User: The target is a bacterial helix-turn-helix protein.

Target sequence: MGISRFNISDYLDNNEMIAEYLNTVLADGDESAMIAAIGHIAKSIGMTKIAQETGLSRPSLYKALSEGSKPQFNTIIKILRALGGQIQINQITT

Starting minibinder: NKIKKLYKKFKKKNKKEAEKILIELKEAFQELIDELEELGEPEEVKNTRNLKKAIVKVFRKYIRKLK

Computed backbone of the complex, before any changes:
């Protein structure tokens, strides 16, 4: 099974990769892909650590980051801050 | 895993070798994407394409800094 060992979170091993991955997903404009991307980053850092930093239980964190989830914006902000990031609005360049 | 090996090899190469590894990495990603499409994994295809784009952008920035 040639793809059973591919894990996106393995490639999110530094802040530059994390930021570029999120920026790429946001440029795509798919809300579910953004939630999945945050989930992959959280797995790279450690779900237990993110749960502790956000104050969410581990089951709540997994549910908030699951496919098709629509977590509240404040939940997303808490998770992003626990990842060491923040939302920044940049001018779109053509 | 071919992609993982190429990803880890990139950081210690000169410009010419880094460019070659980037080409190989893009090809390996395309092979993975094709396999995921055949398996009917549309969300994994999307996630993998986004990762490929991010890696390529980061690696191109690094290559521009090499002599």
């Amino acid at each position: 099974m040639g793809i059973s060992r591919f894990n996106i979170s393995d490639y999110l091993d530094n802040n530059e990769m994390i930021a570029e991955y999120l920026n790429t997903v946001l440029a795509d404009g798919d809300e579910s892909a953004m939630i999945a991307a945050i989930g992959h980053i959280a797995k790279s850092i450690g779900m237990t650590k993110i749960a502790q930093e956000t104050g969410l239980s581990r089951p709540s964190l997994y549910k908030a980051l699951s496919e098709g989830s629509k977590p509240q914006f404040n939940t997303i902000i808490k998770i992003l801050r626990a990842l060491g990031g923040q939302i920044q609005i940049n001018q779109i360049t053509t | 895993n071919k992609i993982k090996k190429l990803y880890k090899k990139f950081k210690k190469k000169n410009k010419k070798e880094a460019e070659k590894i980037l080409i190989e990495l893009k090809e390996a990603f395309q092979e993975l994407i094709d396999e995921l499409e055949e398996l009917g994994e549309p969300e994994e295809v999307k996630n993998t394409r986004n990762l490929k784009k991010a890696i390529v952008k980061v690696f191109r920035k690094y290559i521009r800094k090499l002599k």

Advisor: The structures and binding effects are all computed, not measured, and may be mistaken.

User: Does E44L/K57L strengthen the binder's hold on the target?

Advisor: No, predicted binding stays roughly where it was. In binder helix 3, Glu44 has no steady partner, and leucine there only grazes target Ile8. Leu57 still rests against target Glu20 but cannot form lysine's salt bridge, and binder Lys61 loses its bridge to Glu20 too. The starting design remains the reference, the best so far.

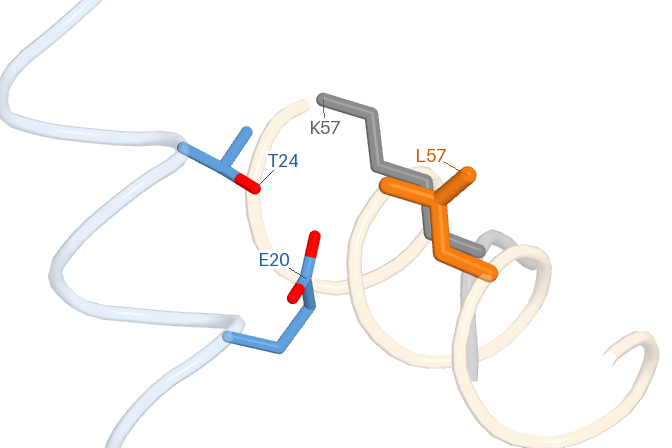
K57L near target Glu20 and Thr24, with the old side chain gray, the new one orange and target residues blue. Each close-up shows one of several predicted models, with close polar atoms joined by dashes; the text counts only contacts that most of the models share.

User: Would Y7A/L32M/K46G bind better or worse than the reference?

Advisor: Far worse, by prediction, and no reliable pose emerges. In the reference, binder Tyr7 in helix 1 hydrogen-bonds to target Asp13 and the Tyr11 backbone, Leu32 in helix 2 touches target Phe6, and Lys46 in helix 3 pairs with target Asp30. Alanine and glycine cannot supply those polar side-chain contacts, which may explain the drop.

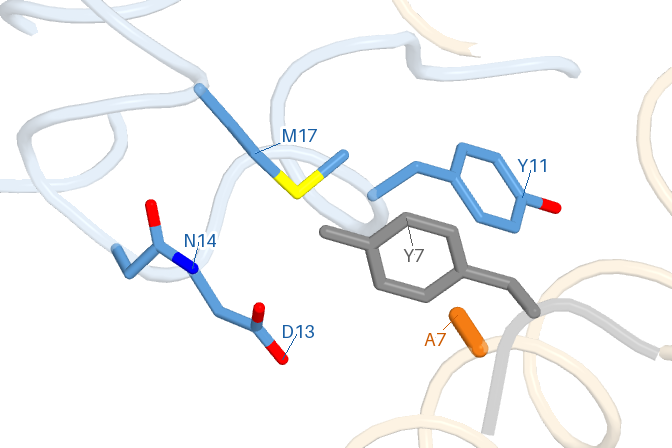
Y7A beside target Tyr11, Asp13, Asn14 and Met17.

User: Explain what E35D/K46E/A54Q does to binding.

Advisor: It is predicted to impair binding severely, leaving the pose uncertain. The swaps shorten binder Glu35, which touches target Ile3, reverse the charge facing target Asp30, and enlarge Ala54, which lies against target Glu20 and Tyr21. Repulsion and crowding are both plausible causes.

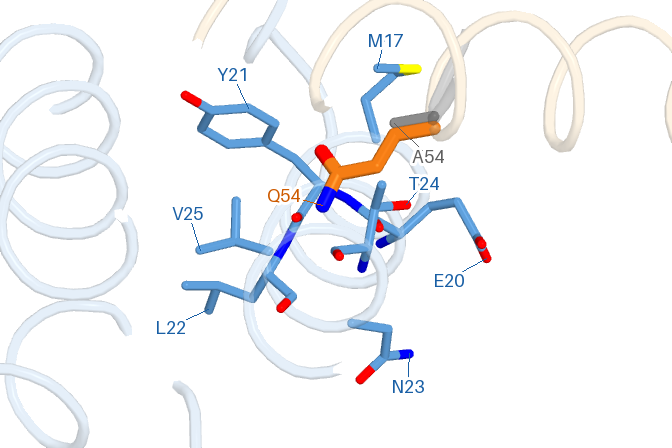
A54Q laid onto the earlier design's pose, with target Met17 and Glu20 through Val25.

User: Does N1D/E35I favour or disfavour binding?

Advisor: It disfavours binding in the prediction. The reference's terminal Asn1 hydrogen-bonds to target Tyr11, and its Glu35 meets target Ile3. The variant cannot be placed with confidence, so contacts do not explain the loss.

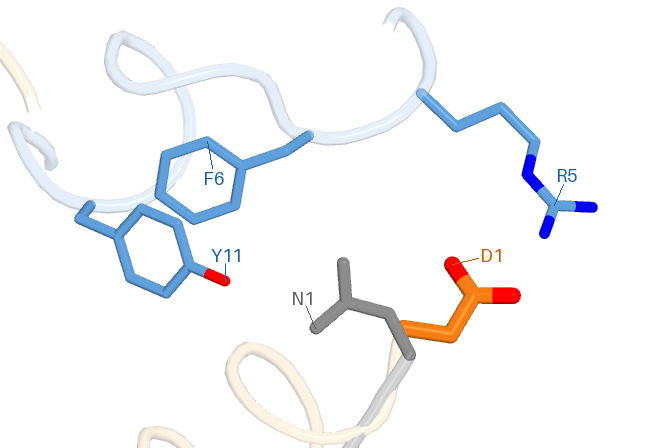
N1D near target Arg5, Phe6 and Tyr11.

User: For L39V/E43R/K57Q, which way does binding move?

Advisor: Neither way, as modelled. Binder Arg43 turns a like-charge encounter with target Glu67 into a salt bridge, while Gln57 gives up the bridge to target Glu20. The shorter Val39 touches target Met1 instead of Ile3. Gains and losses may cancel, and the reference stays.

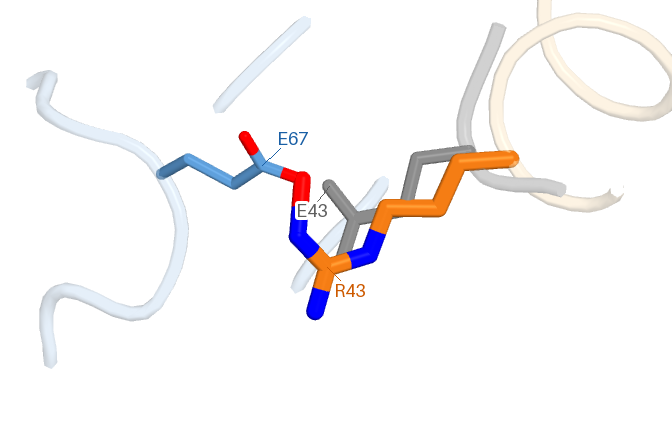
E43R beside target Glu67.

User: Does I3M/L51F improve recognition of the target?

Advisor: No, predicted recognition is essentially unaffected. Binder Met3 keeps target Phe6 but loses Tyr11. In helix 3, Phe51 retains leucine's contacts with target Ile8, Tyr11 and Tyr21, and trades Phe6 for Leu12 and Met17. This hydrophobic patch seems to accommodate a ring without any net gain.

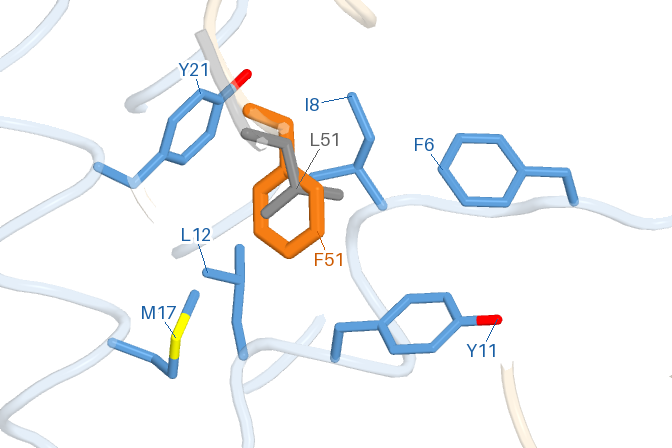
L51F among target Phe6, Ile8, Tyr11, Leu12, Met17 and Tyr21.

User: Does E44L/N50L tighten the binder's grip?

Advisor: Yes, it strengthens predicted binding and becomes the reference. Binder Asn50 lay against target Tyr21, Thr24 and Val25. Leucine leaves Tyr21 but extends to Asp28 and Gly29, and probably suits the nonpolar parts of Thr24 and Val25 better than an amide does. Leu44 brushes target Phe6 and Ile8. Nearby, binder Glu43 and Lys46 gain hydrogen bonds to target Ser32, and Lys53 pairs with target Asp28. E44L brought no gain alongside K57L, which points toward Leu50 without isolating it.

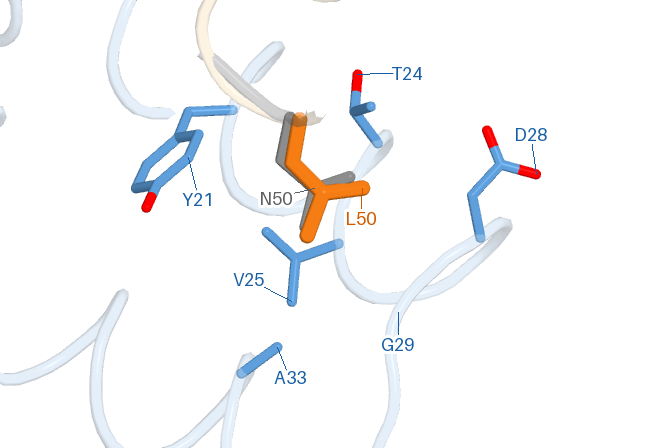
N50L with target Tyr21, Thr24, Val25, Asp28, Gly29 and Ala33.

User: Would Y7G/F29L bind better or worse than that reference?

Advisor: Worse, according to the prediction. Binder Gly7 loses tyrosine's packing and hydrogen bonds at target Tyr11 and Asp13, and Leu29 no longer reaches target Phe6 as phenylalanine did. Binder Lys4 also loses its salt bridge to target Asp10. Removing both rings probably leaves this end of the interface underfilled.

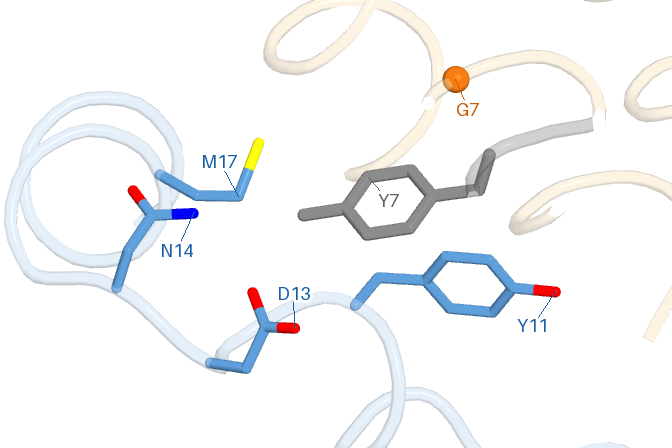
Y7G near target Tyr11, Asp13, Asn14 and Met17.

User: What does Y7L/E35K/E43Q do to binding?

Advisor: It leaves predicted binding about unchanged. Binder Leu7 still lies against target Tyr11, though without tyrosine's hydrogen bonds, and Lys35 loses touch with target Ile3. Neutral Gln43 keeps the hydrogen bond to target Ser32 and adds contact with Ala36 and Glu67. Tyr7's hydrogen bonds thus appear dispensable, at least in this combination.

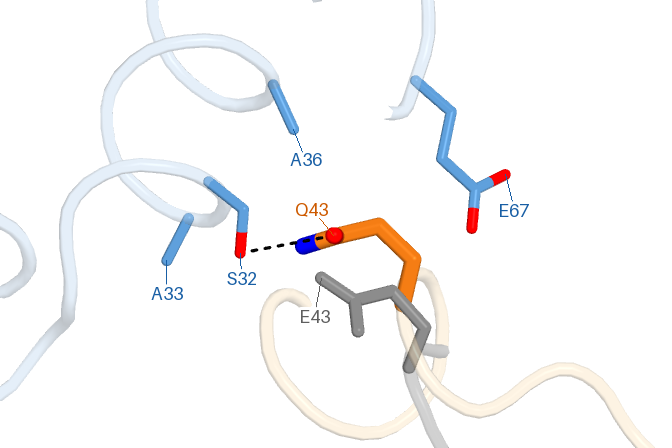
E43Q with target Ser32, Ala33, Ala36 and Glu67.

User: Comment on whether Y7I/E35Y/K53H favours or disfavours binding.

Advisor: It is predicted to disfavour binding. Binder Ile7 keeps only the packing against target Tyr11, much as leucine did, and Tyr35 hardly reaches target Ile3. His53 stays against target Thr24 but lacks lysine's salt bridge to Asp28. Any of these could contribute.

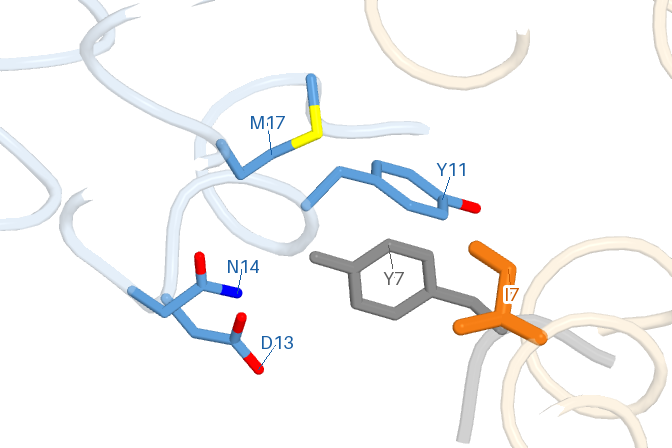
Y7I near target Tyr11, Asp13, Asn14 and Met17.

User: For K4Y/L32Y, in which direction does binding change?

Advisor: There is no clear change in the prediction. Binder Tyr4 replaces lysine's salt bridge to target Asp10 with packing and preserves the backbone hydrogen bond to target Tyr11. Tyr32 keeps target Phe6 but loses Ile3. Binder Lys8 picks up a bridge to target Asp13, perhaps offsetting the lost one.

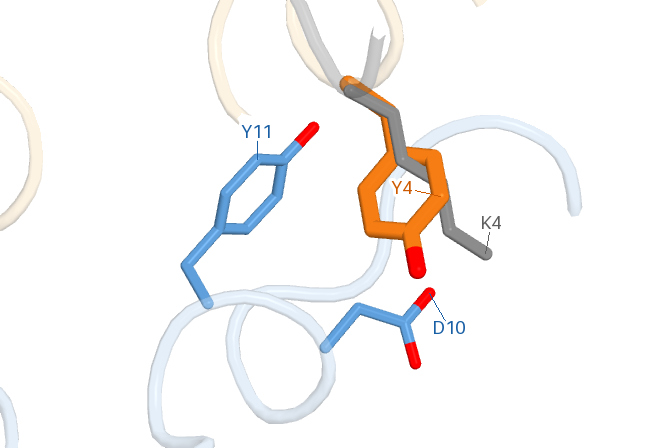
K4Y beside target Asp10 and Tyr11.

User: Does L32F/E43R/K53G confer improved recognition?

Advisor: No, predicted recognition worsens. Binder Phe32 covers target Ile3 and Phe6 as leucine did, and Arg43 exchanges a hydrogen bond to target Ser32 for a bridge to Glu67. Gly53 abandons target Thr24 and Asp28 altogether. It is a reasonable suspect, since glycine also tends to destabilize helices, but it is not tested alone.

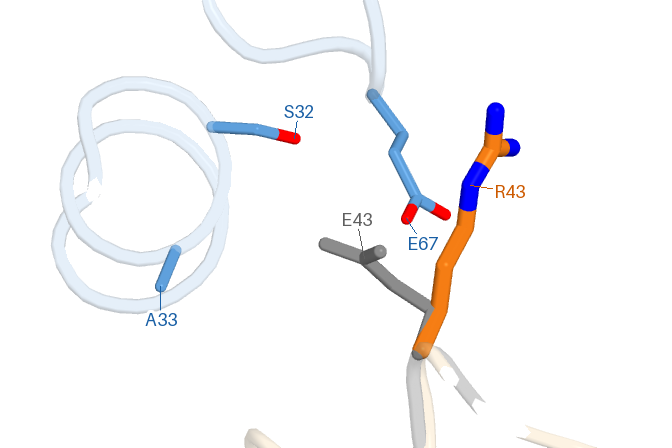
E43R with target Ser32, Ala33 and Glu67.

User: Does E35Y/A54V strengthen binding?

Advisor: No, predicted binding gets much weaker. Binder Tyr35 adds target Met1 to its contact with Ile3, and Val54 adds target Met17 and Thr24 to alanine's Glu20 and Tyr21. Yet binder Lys4, Phe29 and Leu36 all lose contacts. A larger residue at 54 may wedge the helices apart, which would also fit the glutamine result, although both variants change position 35 too.

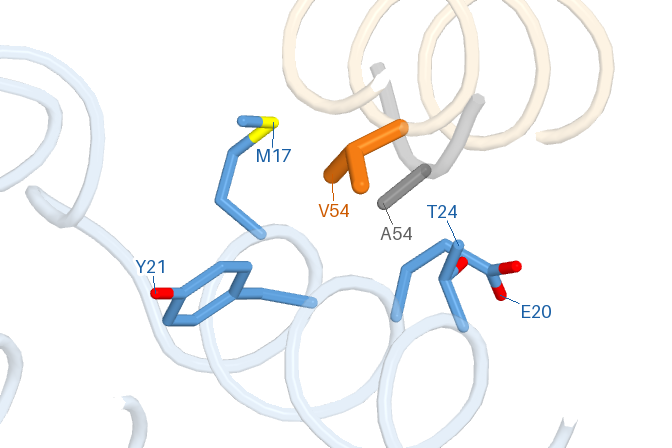
A54V against target Met17, Glu20, Tyr21 and Thr24.

User: Would K11G/L32F/K53Q bind better or worse than the reference?

Advisor: Neither; it is predicted to be about the same. Binder Lys11, in a loop, only skimmed target Asp13 and Asn14, so glycine gives up little. Phe32 touches target Phe6 but no longer Ile3. Gln53 loses the bridge to target Asp28 while staying against Thr24, so losing that bridge alone probably does not explain the histidine and glycine results.

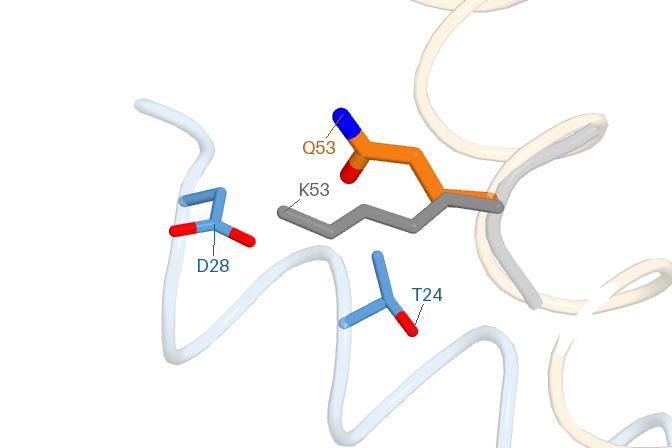
K53Q beside target Thr24 and Asp28.

User: Explain the effect of I3M/K4L.

Advisor: It enhances predicted binding, and both swaps enter the reference. Binder Met3 contacts target Phe6, whereas isoleucine touched Tyr11. Leu4 loses the salt bridge to target Asp10 but lies against Asp10 and Tyr11, keeping the backbone hydrogen bond. Binder Phe29 also gains contact with target Tyr11. Better nonpolar packing around these rings may be responsible, though I3M gave no gain with L51F, and neither swap is isolated.

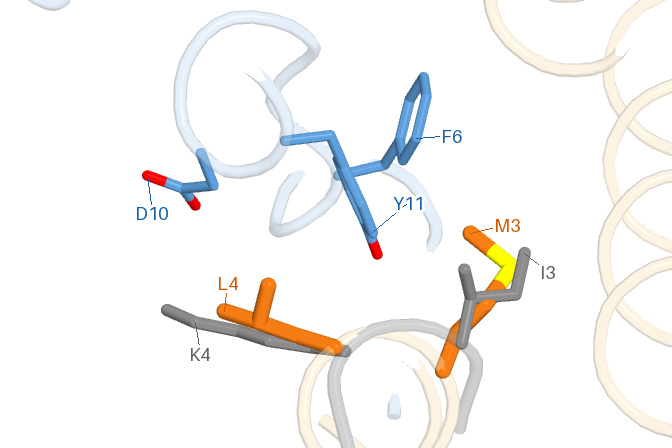
K4L and I3M with target Phe6, Asp10 and Tyr11.

User: Does K46R/L50N/K61R favour or disfavour binding?

Advisor: The prediction is that it disfavours binding. Binder Arg46 keeps the bridge to target Asp30 but loses Ser32 and Ala33, while Arg61 bridges target Glu16 as well as Glu20. Restoring Asn50 gives up contact with target Asp28 and Gly29, and the bridge from binder Lys53 to Asp28 disappears. That fits the earlier inference that leucine suits position 50.

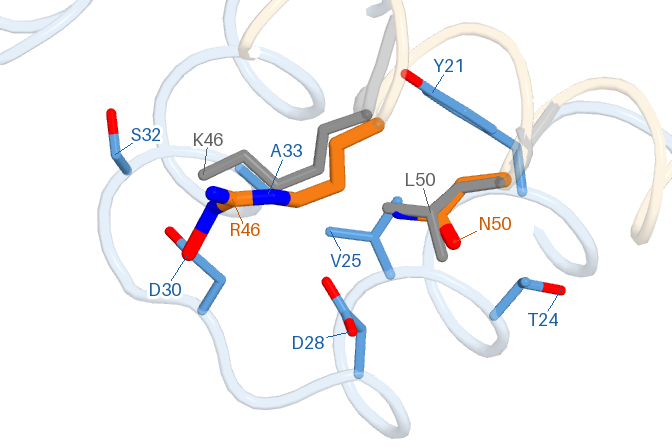
L50N and K46R with target Tyr21, Thr24, Val25, Asp28, Asp30, Ser32 and Ala33.

User: For A28L/K46R/N47D, indicate the direction of any change in binding.

Advisor: Upward: predicted binding improves, and this becomes the reference. Binder Asp47 leaves asparagine's contact with target Ala33 to lie against Ile8 and hydrogen-bond to His40, a suitable partner for a carboxylate. Arg46 stays against target Ser32 and Ala33 but bridges Glu67 instead of Asp30. Binder position 28 has no steady target contact as either alanine or leucine. Helix 1 also rearranges, with binder Asn1 and Lys2 forming backbone hydrogen bonds to target Asp13 and Asp10 respectively, while Met3 and Leu4 lose earlier contacts. No single swap can take the credit.

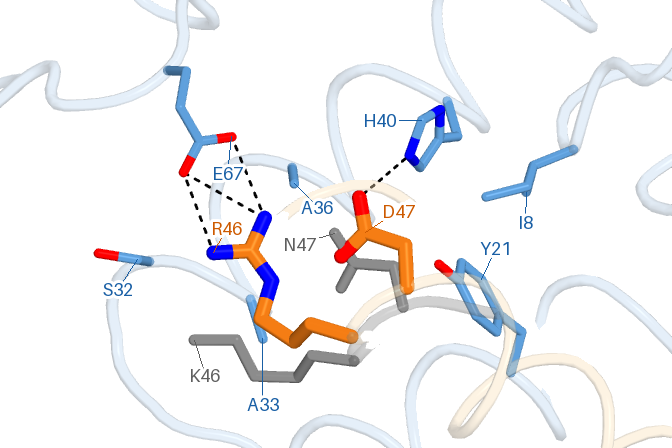
K46R and N47D with target Ile8, Tyr21, Ser32, Ala33, Ala36, His40 and Glu67.

User: Which design is best overall, and what does this target want from a binder?

Advisor: The best carries I3M/K4L/A28L/E44L/K46R/N47D/N50L. It is predicted to bind far better than the start, with a confidently modelled interface.

Final sequence: NKMLKLYKKFKKKNKKEAEKILIELKELFQELIDELEELGEPELVRDTRLLKKAIVKVFRKYIRKLK

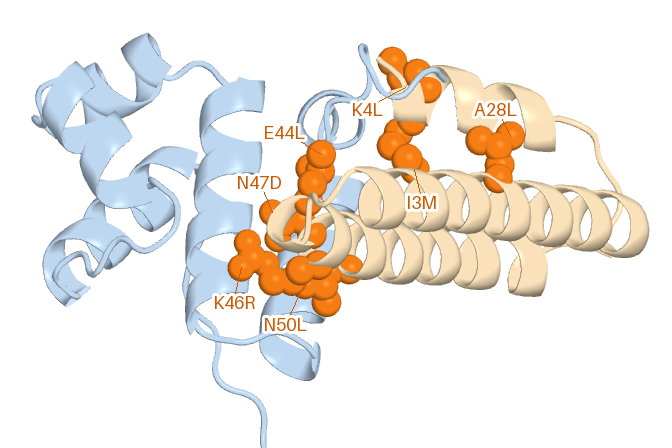
The whole final complex, with the target pale blue, the binder pale orange and side chains that differ from the start as orange spheres.

The predictions favor nonpolar cover for target Ile3, Phe6, Ile8, Tyr11, Met17 and Tyr21, supplied chiefly by binder Met3, Leu6, Phe29, Leu32, Leu36, Leu39, Leu44, Leu51 and Ile55. Along helix 3, they favor leucine at 50 against target Thr24 and Val25, and a small alanine at 54 against Glu20 and Tyr21.

Around that core, the favored binder has a positive residue at 46 near target Asp30 or Glu67, aspartate at 47 facing His40, and lysine or glutamine at 53 against Thr24. Tyrosine or leucine is tolerated at 7. Extra salt bridges from 43 or 61 bring no predicted gain in the combinations tried.

The predictions argue against enlarging 54, returning 50 to asparagine, putting glycine or glutamate at 46, or stripping 7 or 53 of a substantial side chain. Because the swaps come in groups, each of these preferences remains an inference.